Nanobody substitutions against phosphopantetheine adenylyltransferase

The target was phosphopantetheine adenylyltransferase from Gammaproteobacteria.

Target sequence: MSEAKHVRAAYTGTFDPITNGHADVIRRAAGMFSELIVAVASNSSKKSIFDHAERVELAQLALADVDNVTVMSAQGLIVDFARKHGVAVLVRGVRGVGDYEYEKQMAVMNRHLAPEIETVLLAPSPEYAHISSTLVREIAFLDGRITGLVPEVVAKRLHEKTSG

Starting nanobody, numbered sequentially along the chain: QVQLQESGGGLVQAGGSLRLSCAASGSIFNIEMMGWYRQAPGKQRELVAAILANGETHYANSVKGRFTISRDNAANTVYLQMNSLKPEDTAVYYCNVLTPFSETYEPAYWGQGTQVTVSS

In silico complex, binder last:
């Protein structure tokens, strides 16, 4: 293959928490682009397991082995973040029709706001397609057995948080 | 739009058993989880049993060993077998589903539920 284009991409989300579904899509995106910024939105929910600083730290730890990934805090409109950081492509994961309709509408809005920035939608591997942050939070509060749903650092941190 | 119909509740003596059913109809795609929730008077609704897309099951400590969740994917039906029932299990039981569409949107649909009453 000839050299791939040198393109900086961003994958955005709340990561509350980062899941094996997120990690799968992020690792695959990291293989497609020169650089990938993982942008952790500052939004919070009363149902959050981890605060914003913790969510950034956990994503950093979970992705530490991926050389071309940088994890950052992000505020405001993602298209403004993308312009500030020289990002040409926004990457999102989709697991089904409902995700696609939502992500398509967001992509249309983002293109309206910043026509030079393109959105790419990636499907996760089949074994991770059912995993979402919402699912993880439900199971965490139910019995805490989230091994296999999240990166090991997240499962370990949850255990420390509930034990201590 | 998804419609959920719970059934199988009733009045039962402590130590007895009941089997709840939840039939799901409508446009159901990529279900991440099917779960049974309960709400006792004056309490918040709580998840007590869940079955994931890959078949893995999870239970609240208060019901572990006594309740068994299962599903029939062909019929889009989830079941809750409740054994060794205690007065503390008295509640309205609801089922619900988690789909990818609901990740950024709180699950909004709840049926009428089915009343379970356990007498001492």
């Amino acid at each position: 293959m000839s050299e791939a284009k040198h393109v900086r991409a961003a994958y955005t989300g709340t990561f509350d928490p980062i899941t094996n579904g997120h990690a799968d899509v992020i690792r695959r995106a990291a293989g497609m682009f020169s650089e990938l910024i993982v942008a952790v939105a500052s939004n919070s929910s009363k149902k959050s397991i981890f605060d914003h600083a913790e969510r950034v730290e956990l994503a950093q730890l979970a992705l530490a082995d991926v050389d071309n990934v940088t994890v950052m805090s992000a505020q405001g409109l993602i298209v403004d973040f993308a312009r500030k950081h020289g990002v040409a492509v926004l990457v999102r994961g989709v697991r089904g029709v409902g995700d696609y309709e939502y992500e398509k509408q967001m992509a249309v809005m983002n293109r309206h706001l910043a026509p030079e920035i393109e959105t790419v939608l990636l499907a996760p591997s089949p074994e991770y397609a059912h995993i979402s942050s919402t699912l993880v939070r439900e199971i965490a509060f139910l019995d805490g057995r989230i091994t296999g749903l999240v990166p090991e650092v997240v499962a370990k941190r949850l255990h420390e948080k509930t034990s201590g | 739009q998804v419609q959920l119909q719970e059934s199988g509740g009733g009045l039962v003596q402590a130590g007895g058993s009941l089997r709840l059913s939840c039939a799901a109809s409508g446009s159901i795609f990529n279900i991440e989880m099917m779960g049974w929730y309960r709400q006792a008077p004056g309490k918040q609704r709580e998840l007590v049993a869940a079955i994931l897309a890959n078949g893995e099951t999870h239970y609240a400590n208060s019901v572990k060993g006594r309740f068994t969740i299962s599903r029939d994917n062909a019929a889009n039906t989830v079941y809750l077998q409740m054994n060794s029932l205690k007065p503390e299990d008295t509640a309205v039981y609801y089922c619900n589903v988690l789909t990818p569409f609901s990740e950024t949107y709180e699950p909004a649909y709840w049926g009428q539920g089915t009343q379970v009453t356990v007498s001492s």

All structures and binding outcomes here were computational predictions, not experimental measurements.

Round 1 tried E103→L in the binder's CDR3, where the glutamate only grazed target S132, S133 and T134. The variant ranked far worse than the starting design, which remained the baseline. No reliable model of the complex emerged. Leucine may have been ill suited to these polar surroundings, though the faint original contacts did not explain so large a drop.

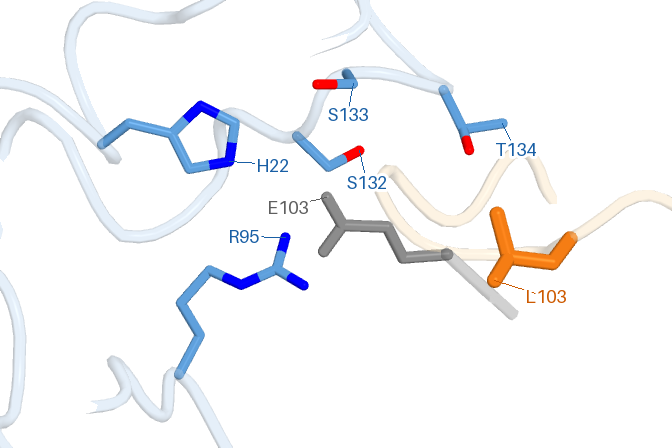
E103→L with the old side chain in gray, the new one in orange, and target H22, R95, S132, S133 and T134 in blue. Here and below, any dashes link polar atoms that lie close in one sampled model; the text goes by what most predictions agree on, which may be fewer bonds.

Round 2 tested N30→G + A50→N. In CDR1, N30 hydrogen-bonded to the backbone of target R95, while A50 in CDR2 brushed target I139 and L142. The calculation strongly disfavored the pair and could not place the binder with confidence. Glycine removed a hydrogen-bonding side chain and asparagine put a larger, polar group beside hydrophobic residues, so either could have been responsible.

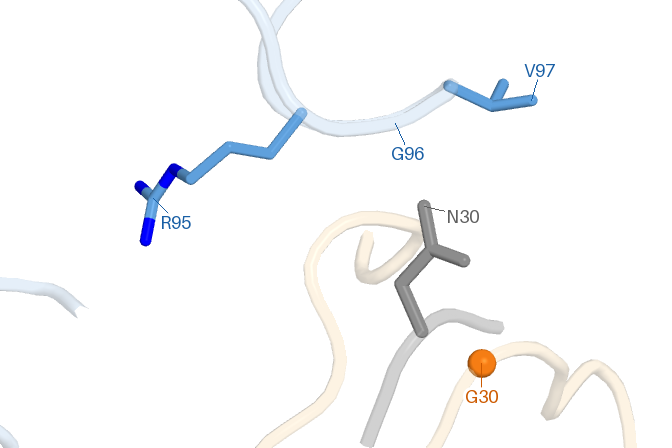
N30→G beside target R95, G96 and V97.

Round 3 combined L52→I + E103→D. Binder L52 in CDR2 rested against target L135 and I139, and E103 skimmed target S132 through T134. The ranking was essentially unchanged, and the baseline was kept. D103 formed a salt bridge with target R95 and a hydrogen bond with T134, while I52 retained only I139. A polar gain may have offset a loss of packing.

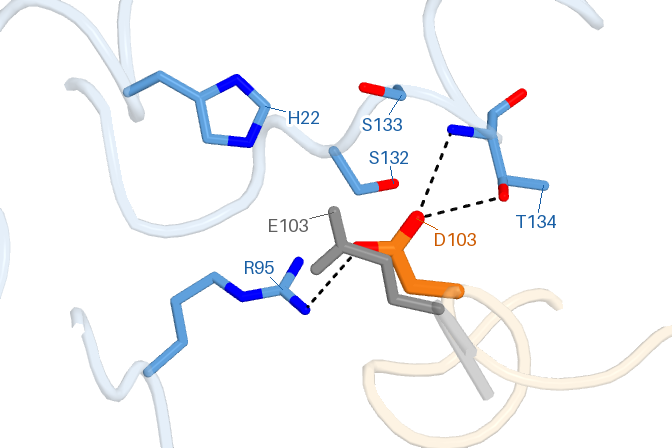
E103→D with target H22, R95, S132, S133 and T134.

Round 4 introduced N30→D + A50→Q, again changing the asparagine bonded to the target R95 backbone and the alanine near target I139 and L142. This was a far poorer predicted binder, with no dependable pose. Aspartate lacks the side-chain hydrogen-bond donor of asparagine, and glutamine might have crowded the hydrophobic surface, but the two effects were not separated.

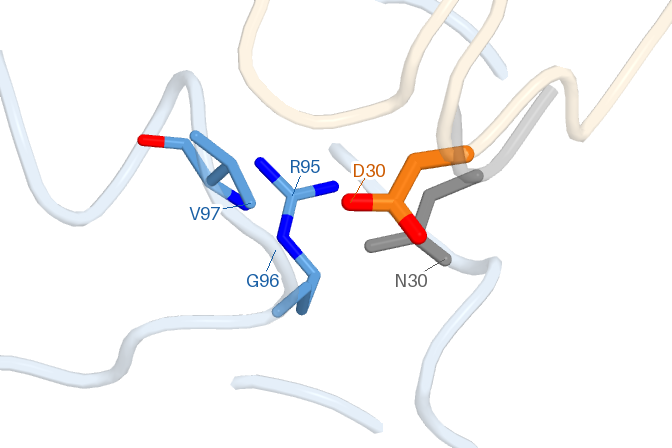
N30→D beside target R95, G96 and V97.

Round 5 made the single CDR3 substitution T104→L, at a threonine in marginal contact with target Y102. It ranked better and became the baseline. L104 packed against target E138. Binder P100 gained contact with target D99, and binder N30 traded its bond to the target R95 backbone for packing against G96. The benefit plausibly came from added packing and a small resettling of the loops.

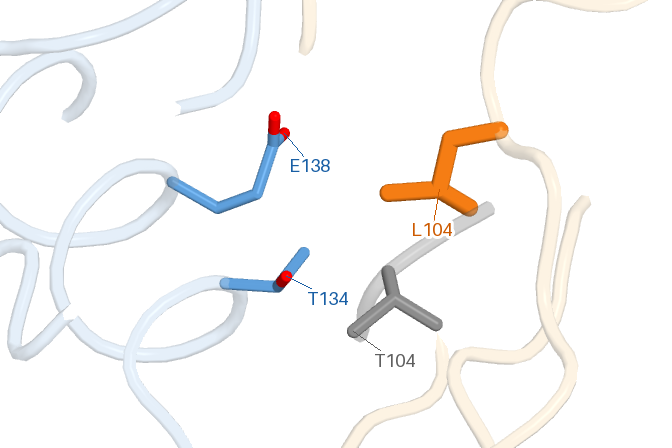
T104→L with target T134 and E138.

Round 6 tried L104→D + A108→H. L104 lay against target E138, whereas A108, further along CDR3, had no consistent partner. The calculation favored the variant, and both substitutions were carried forward. D104 formed a salt bridge with target R92, and H108 took over target E138 with packing and a hydrogen bond. Binder N30 regained its bond to the target R95 backbone, and binder S102 engaged target R95 and Y102, although contacts with target G96 and G98 were lost. Giving two charged target residues polar partners probably helped, but neither substitution could be credited alone.

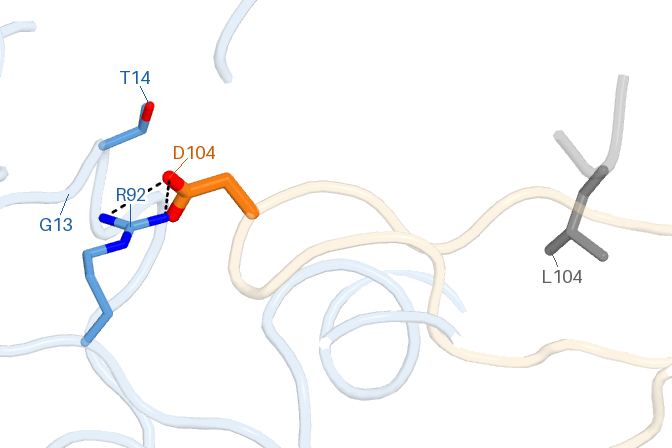
L104→D with target G13, T14 and R92.

Round 7 paired L52→R + P100→Y. L52 packed against target L135 and I139, and P100 in CDR3 against target R95 and D99. The pair ranked far worse than the baseline, and its binding geometry was uncertain. A charge on the hydrophobic patch could have been costly, as could a bulky aromatic ring in place of a proline that restrained the loop.

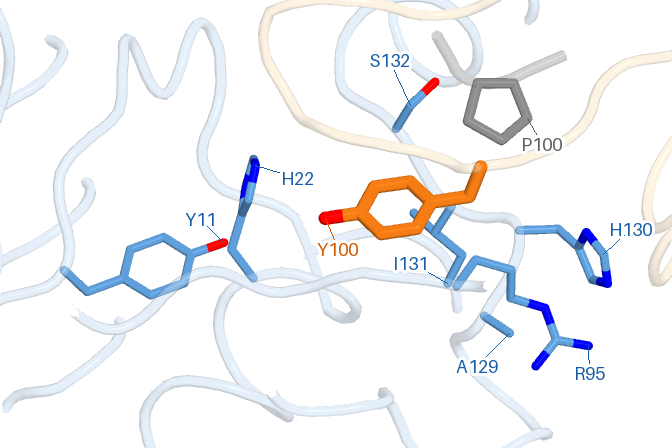
P100→Y among target Y11, H22, R95, H130 and S132.

Round 8 tested L52→Q alone, replacing the same leucine on target L135 and I139. The result was a much poorer predicted binder that could not be positioned reliably. Here the loss belonged to one position. Since isoleucine had been tolerated in round 3, albeit alongside another substitution, this face of the target helix appeared to need a nonpolar partner.

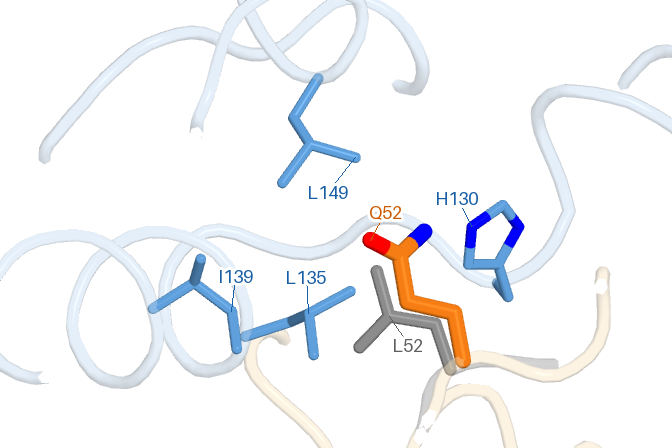
L52→Q with target H130, L135, I139 and L149.

Round 9 made T57→V in CDR2, where the threonine hydrogen-bonded through its backbone to target R145. The calculation showed no real preference, so T57 stayed. Valine kept the same bond, while binder E106 shifted its packing from target T134 to R95. A main-chain interaction probably had little dependence on which of these similarly shaped side chains was present.

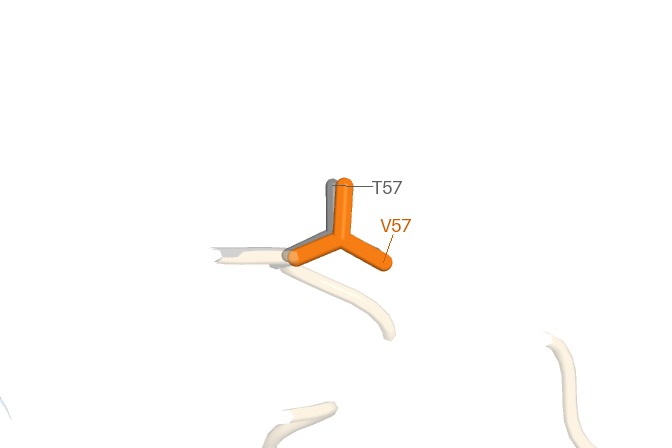
T57→V, with no target residue near enough to be drawn.

Round 10 introduced P100→R + F101→D. The proline sat against target R95 and D99, and the phenylalanine against target Y102. The variant was disfavored by the calculation. Both new side chains made only glancing contacts, and target R95 lost its hydrogen bonds with binder N30 and S102 and its salt bridge with binder E32. A new contact between binder L52 and target H130 apparently could not make up for this loosening around R95.

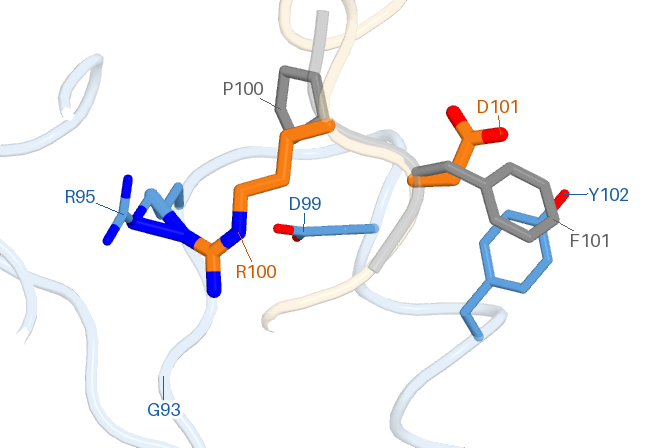
P100→R + F101→D with target G93, R95, D99 and Y102.

Round 11 combined F29→D + E103→D. F29 in CDR1 packed against target V97. Binder E103 by now lay against target Y11, R92 and G93, with hydrogen bonds and a salt bridge to R92, but it was also close to the like charge of the target's own E103. This variant was a better predicted binder and became the baseline.

D29 packed against target G96 and V97 and hydrogen-bonded to the V97 backbone. The shorter D103 kept the bonds to target Y11 and G93, added a backbone bond to R95, and shed both the salt bridge and the close approach of like charges. Binder D104 moved from target R92 to G13 and T14, and binder N30 reached the backbone of target A129. Less repulsion and new backbone bonds were plausible causes, though neither substitution was isolated, and E103→D had brought no net gain in the different setting of round 3.

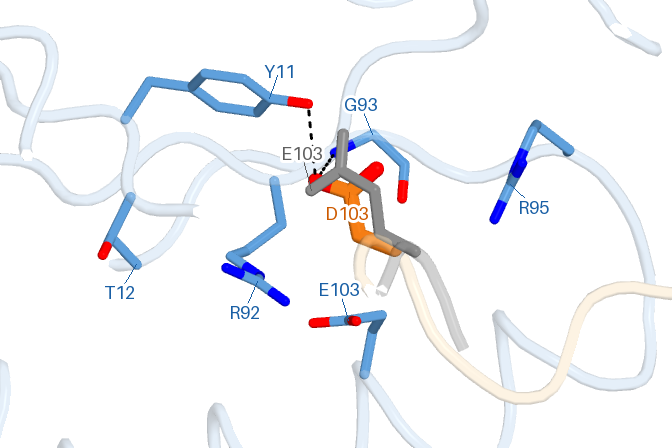
Binder E103→D with target Y11, T12, R92, G93, R95 and E103.

Round 12 tried E32→D + D104→L. E32 in CDR1 made a salt bridge with target R95, packed against H130 and hydrogen-bonded to S132. D104 contacted target G13 and hydrogen-bonded to T14. The pair ranked worse. D32 kept the salt bridge but lost S132, while L104 merely grazed target T14 and Y102. Hydrogen bonds from binder N30, S102 and D103 also disappeared. Leucine had improved on threonine in round 5, but here it displaced an aspartate with established polar contacts, which may explain the contrast.

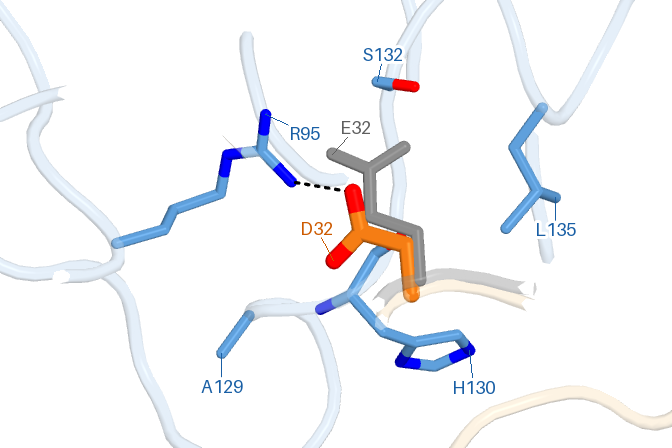
E32→D with target R95, A129, H130, S132 and L135.

Round 13 tested E32→L + F101→I, replacing the glutamate that engaged target R95, H130 and S132 and the ring resting on target Y102. Predicted binding stayed about the same, and neither substitution was adopted. L32 retained only H130, and I101 touched the target faintly. Binder L52 picked up target H130, while binder N30 lost its bond to target A129. Packing around H130 may have compensated, but the contacts did not fully explain why the losses cost so little.

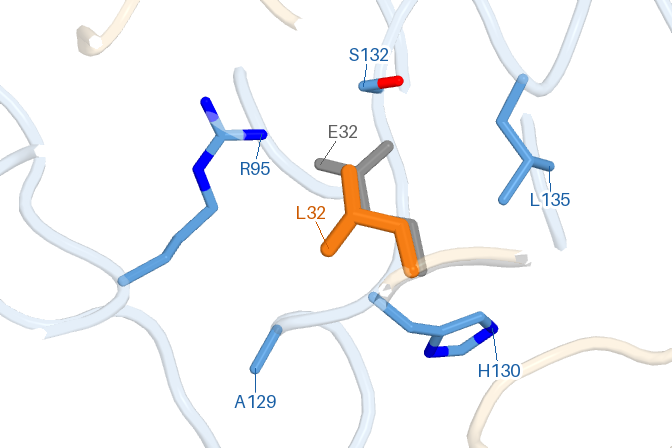
E32→L with target R95, A129, H130, S132 and L135.

Round 14 made D29→S + P100→A. D29 lay on target G96 and V97 and bonded to the V97 backbone, and P100 lay on target R95 and D99. The calculation heavily disfavored this variant. S29 had no lasting contact, and A100 scarcely reached the target. Binder N30 lost its bonds to the target backbone and binder E32 its salt bridge with R95. New contacts from binder E32 and D104 seemed insufficient to replace the hold on target R95 through V97.

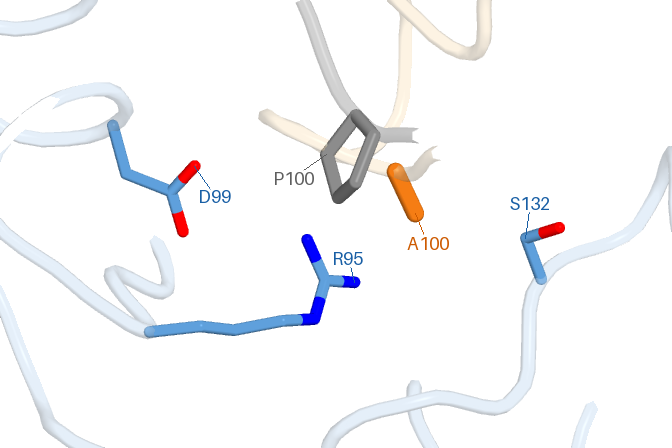
P100→A with target R95, D99 and S132.

Round 15 paired E32→L + P100→A, changing the partner of target R95, H130 and S132 together with the proline on target R95 and D99. It was a poorer predicted binder than the baseline. L32 again kept only H130, and A100 made little contact. Binder D29 came away from target G96 and V97, although D103 gained target H22 and D104 regained target R92. Because E32→L had been tolerated in round 13, losing the proline was the likelier cause.

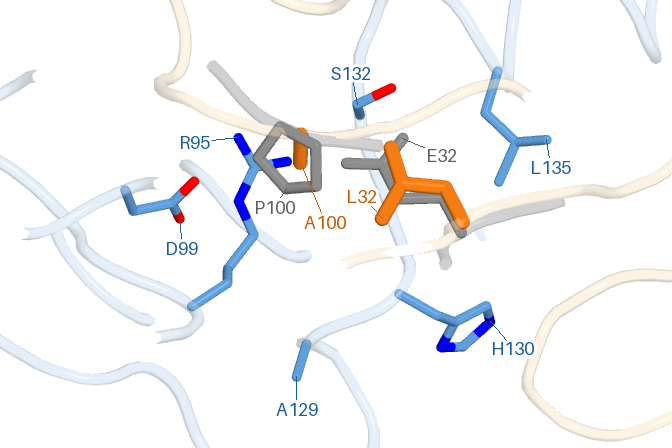
E32→L + P100→A with target R95, D99, H130, S132 and L135.

Round 16 introduced H58→Y + S102→W. H58 in CDR2 nestled among target I139, L142, D143 and R145, hydrogen-bonding to the last two. S102 touched target Y102 and bonded through its backbone to target R95. The variant ranked far worse, and no trustworthy complex was obtained. Both replacements were larger, so crowding at either site was a reasonable but unconfirmed explanation.

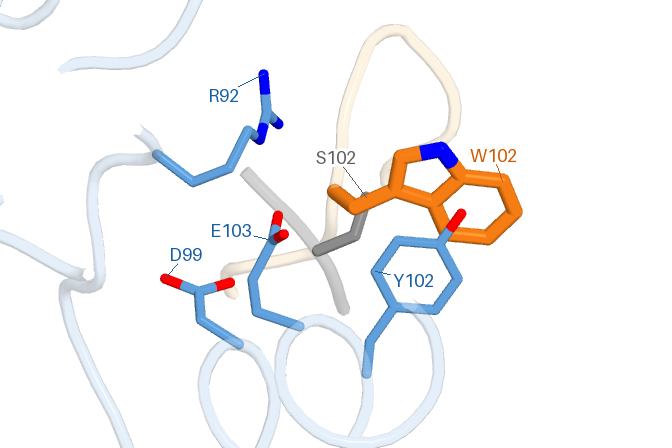
S102→W with target R92, D99, Y102 and E103.

Round 17 tried E56→I + S102→G. E56 in CDR2 lightly touched target R145, and S102 contacted target R95 and Y102 as before. The pair was strongly disfavored by the calculation, which left the binder's placement unresolved. Glycine could have made CDR3 too flexible, or removing a negative charge near target R145 could have mattered more than the light contact suggested.

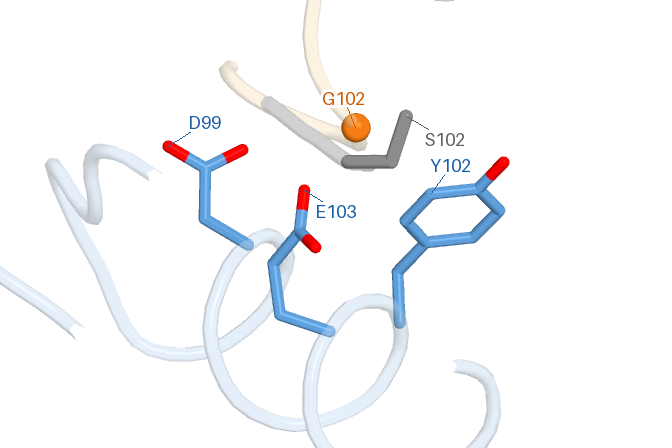
S102→G with target D99, Y102 and E103.

The best design overall was the baseline set in round 11. It carried F29→D + E103→D + T104→D + A108→H relative to the starting nanobody, ranked far better than that design, and had a confidently modelled interface.

Final sequence: QVQLQESGGGLVQAGGSLRLSCAASGSIDNIEMMGWYRQAPGKQRELVAAILANGETHYANSVKGRFTISRDNAANTVYLQMNSLKPEDTAVYYCNVLTPFSDDYEPHYWGQGTQVTVSS

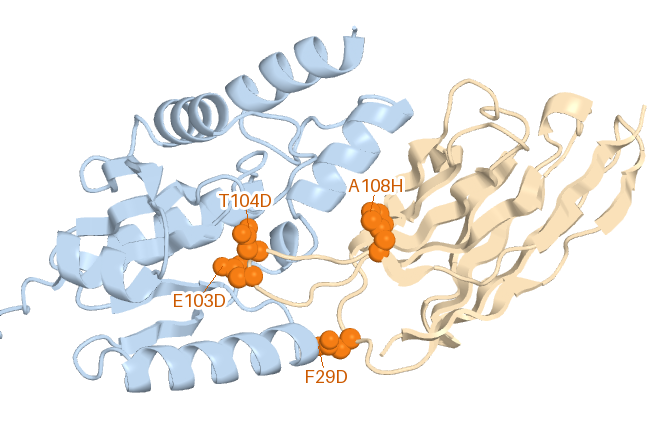
The whole final complex, with the target in pale blue, the binder in pale orange and the side chains that differ from the start as orange spheres.

Taken together, the predictions favored a binder that met the target's L135, I139 and L142 helix with nonpolar side chains, supplied by M33, L47, L52 and L98. Polar groups bordered that patch: binder Y37 and H108 hydrogen-bonded to target E138, and binder H58 to target D143 and R145. At position 57, which bonded through its backbone, threonine and valine served about equally.

Around target Y11 to T14 and R92 to V97, the predictions favored short polar side chains able to bond to the target backbone, namely binder D29, N30, D103 and D104. Binder P100 and S102 lay against target R95, D99 and Y102, and every variant that replaced either ranked worse, although each carried a second substitution. Individual salt bridges appeared less decisive, since the one from binder E32 to target R95 could be lost with little net change.

The clearest thing to avoid was a polar residue at binder position 52. With the weaker evidence of paired substitutions, the predictions also argued against larger polar residues at 50, added bulk at 58 or 102, glycine at 102, and giving up N30 or P100.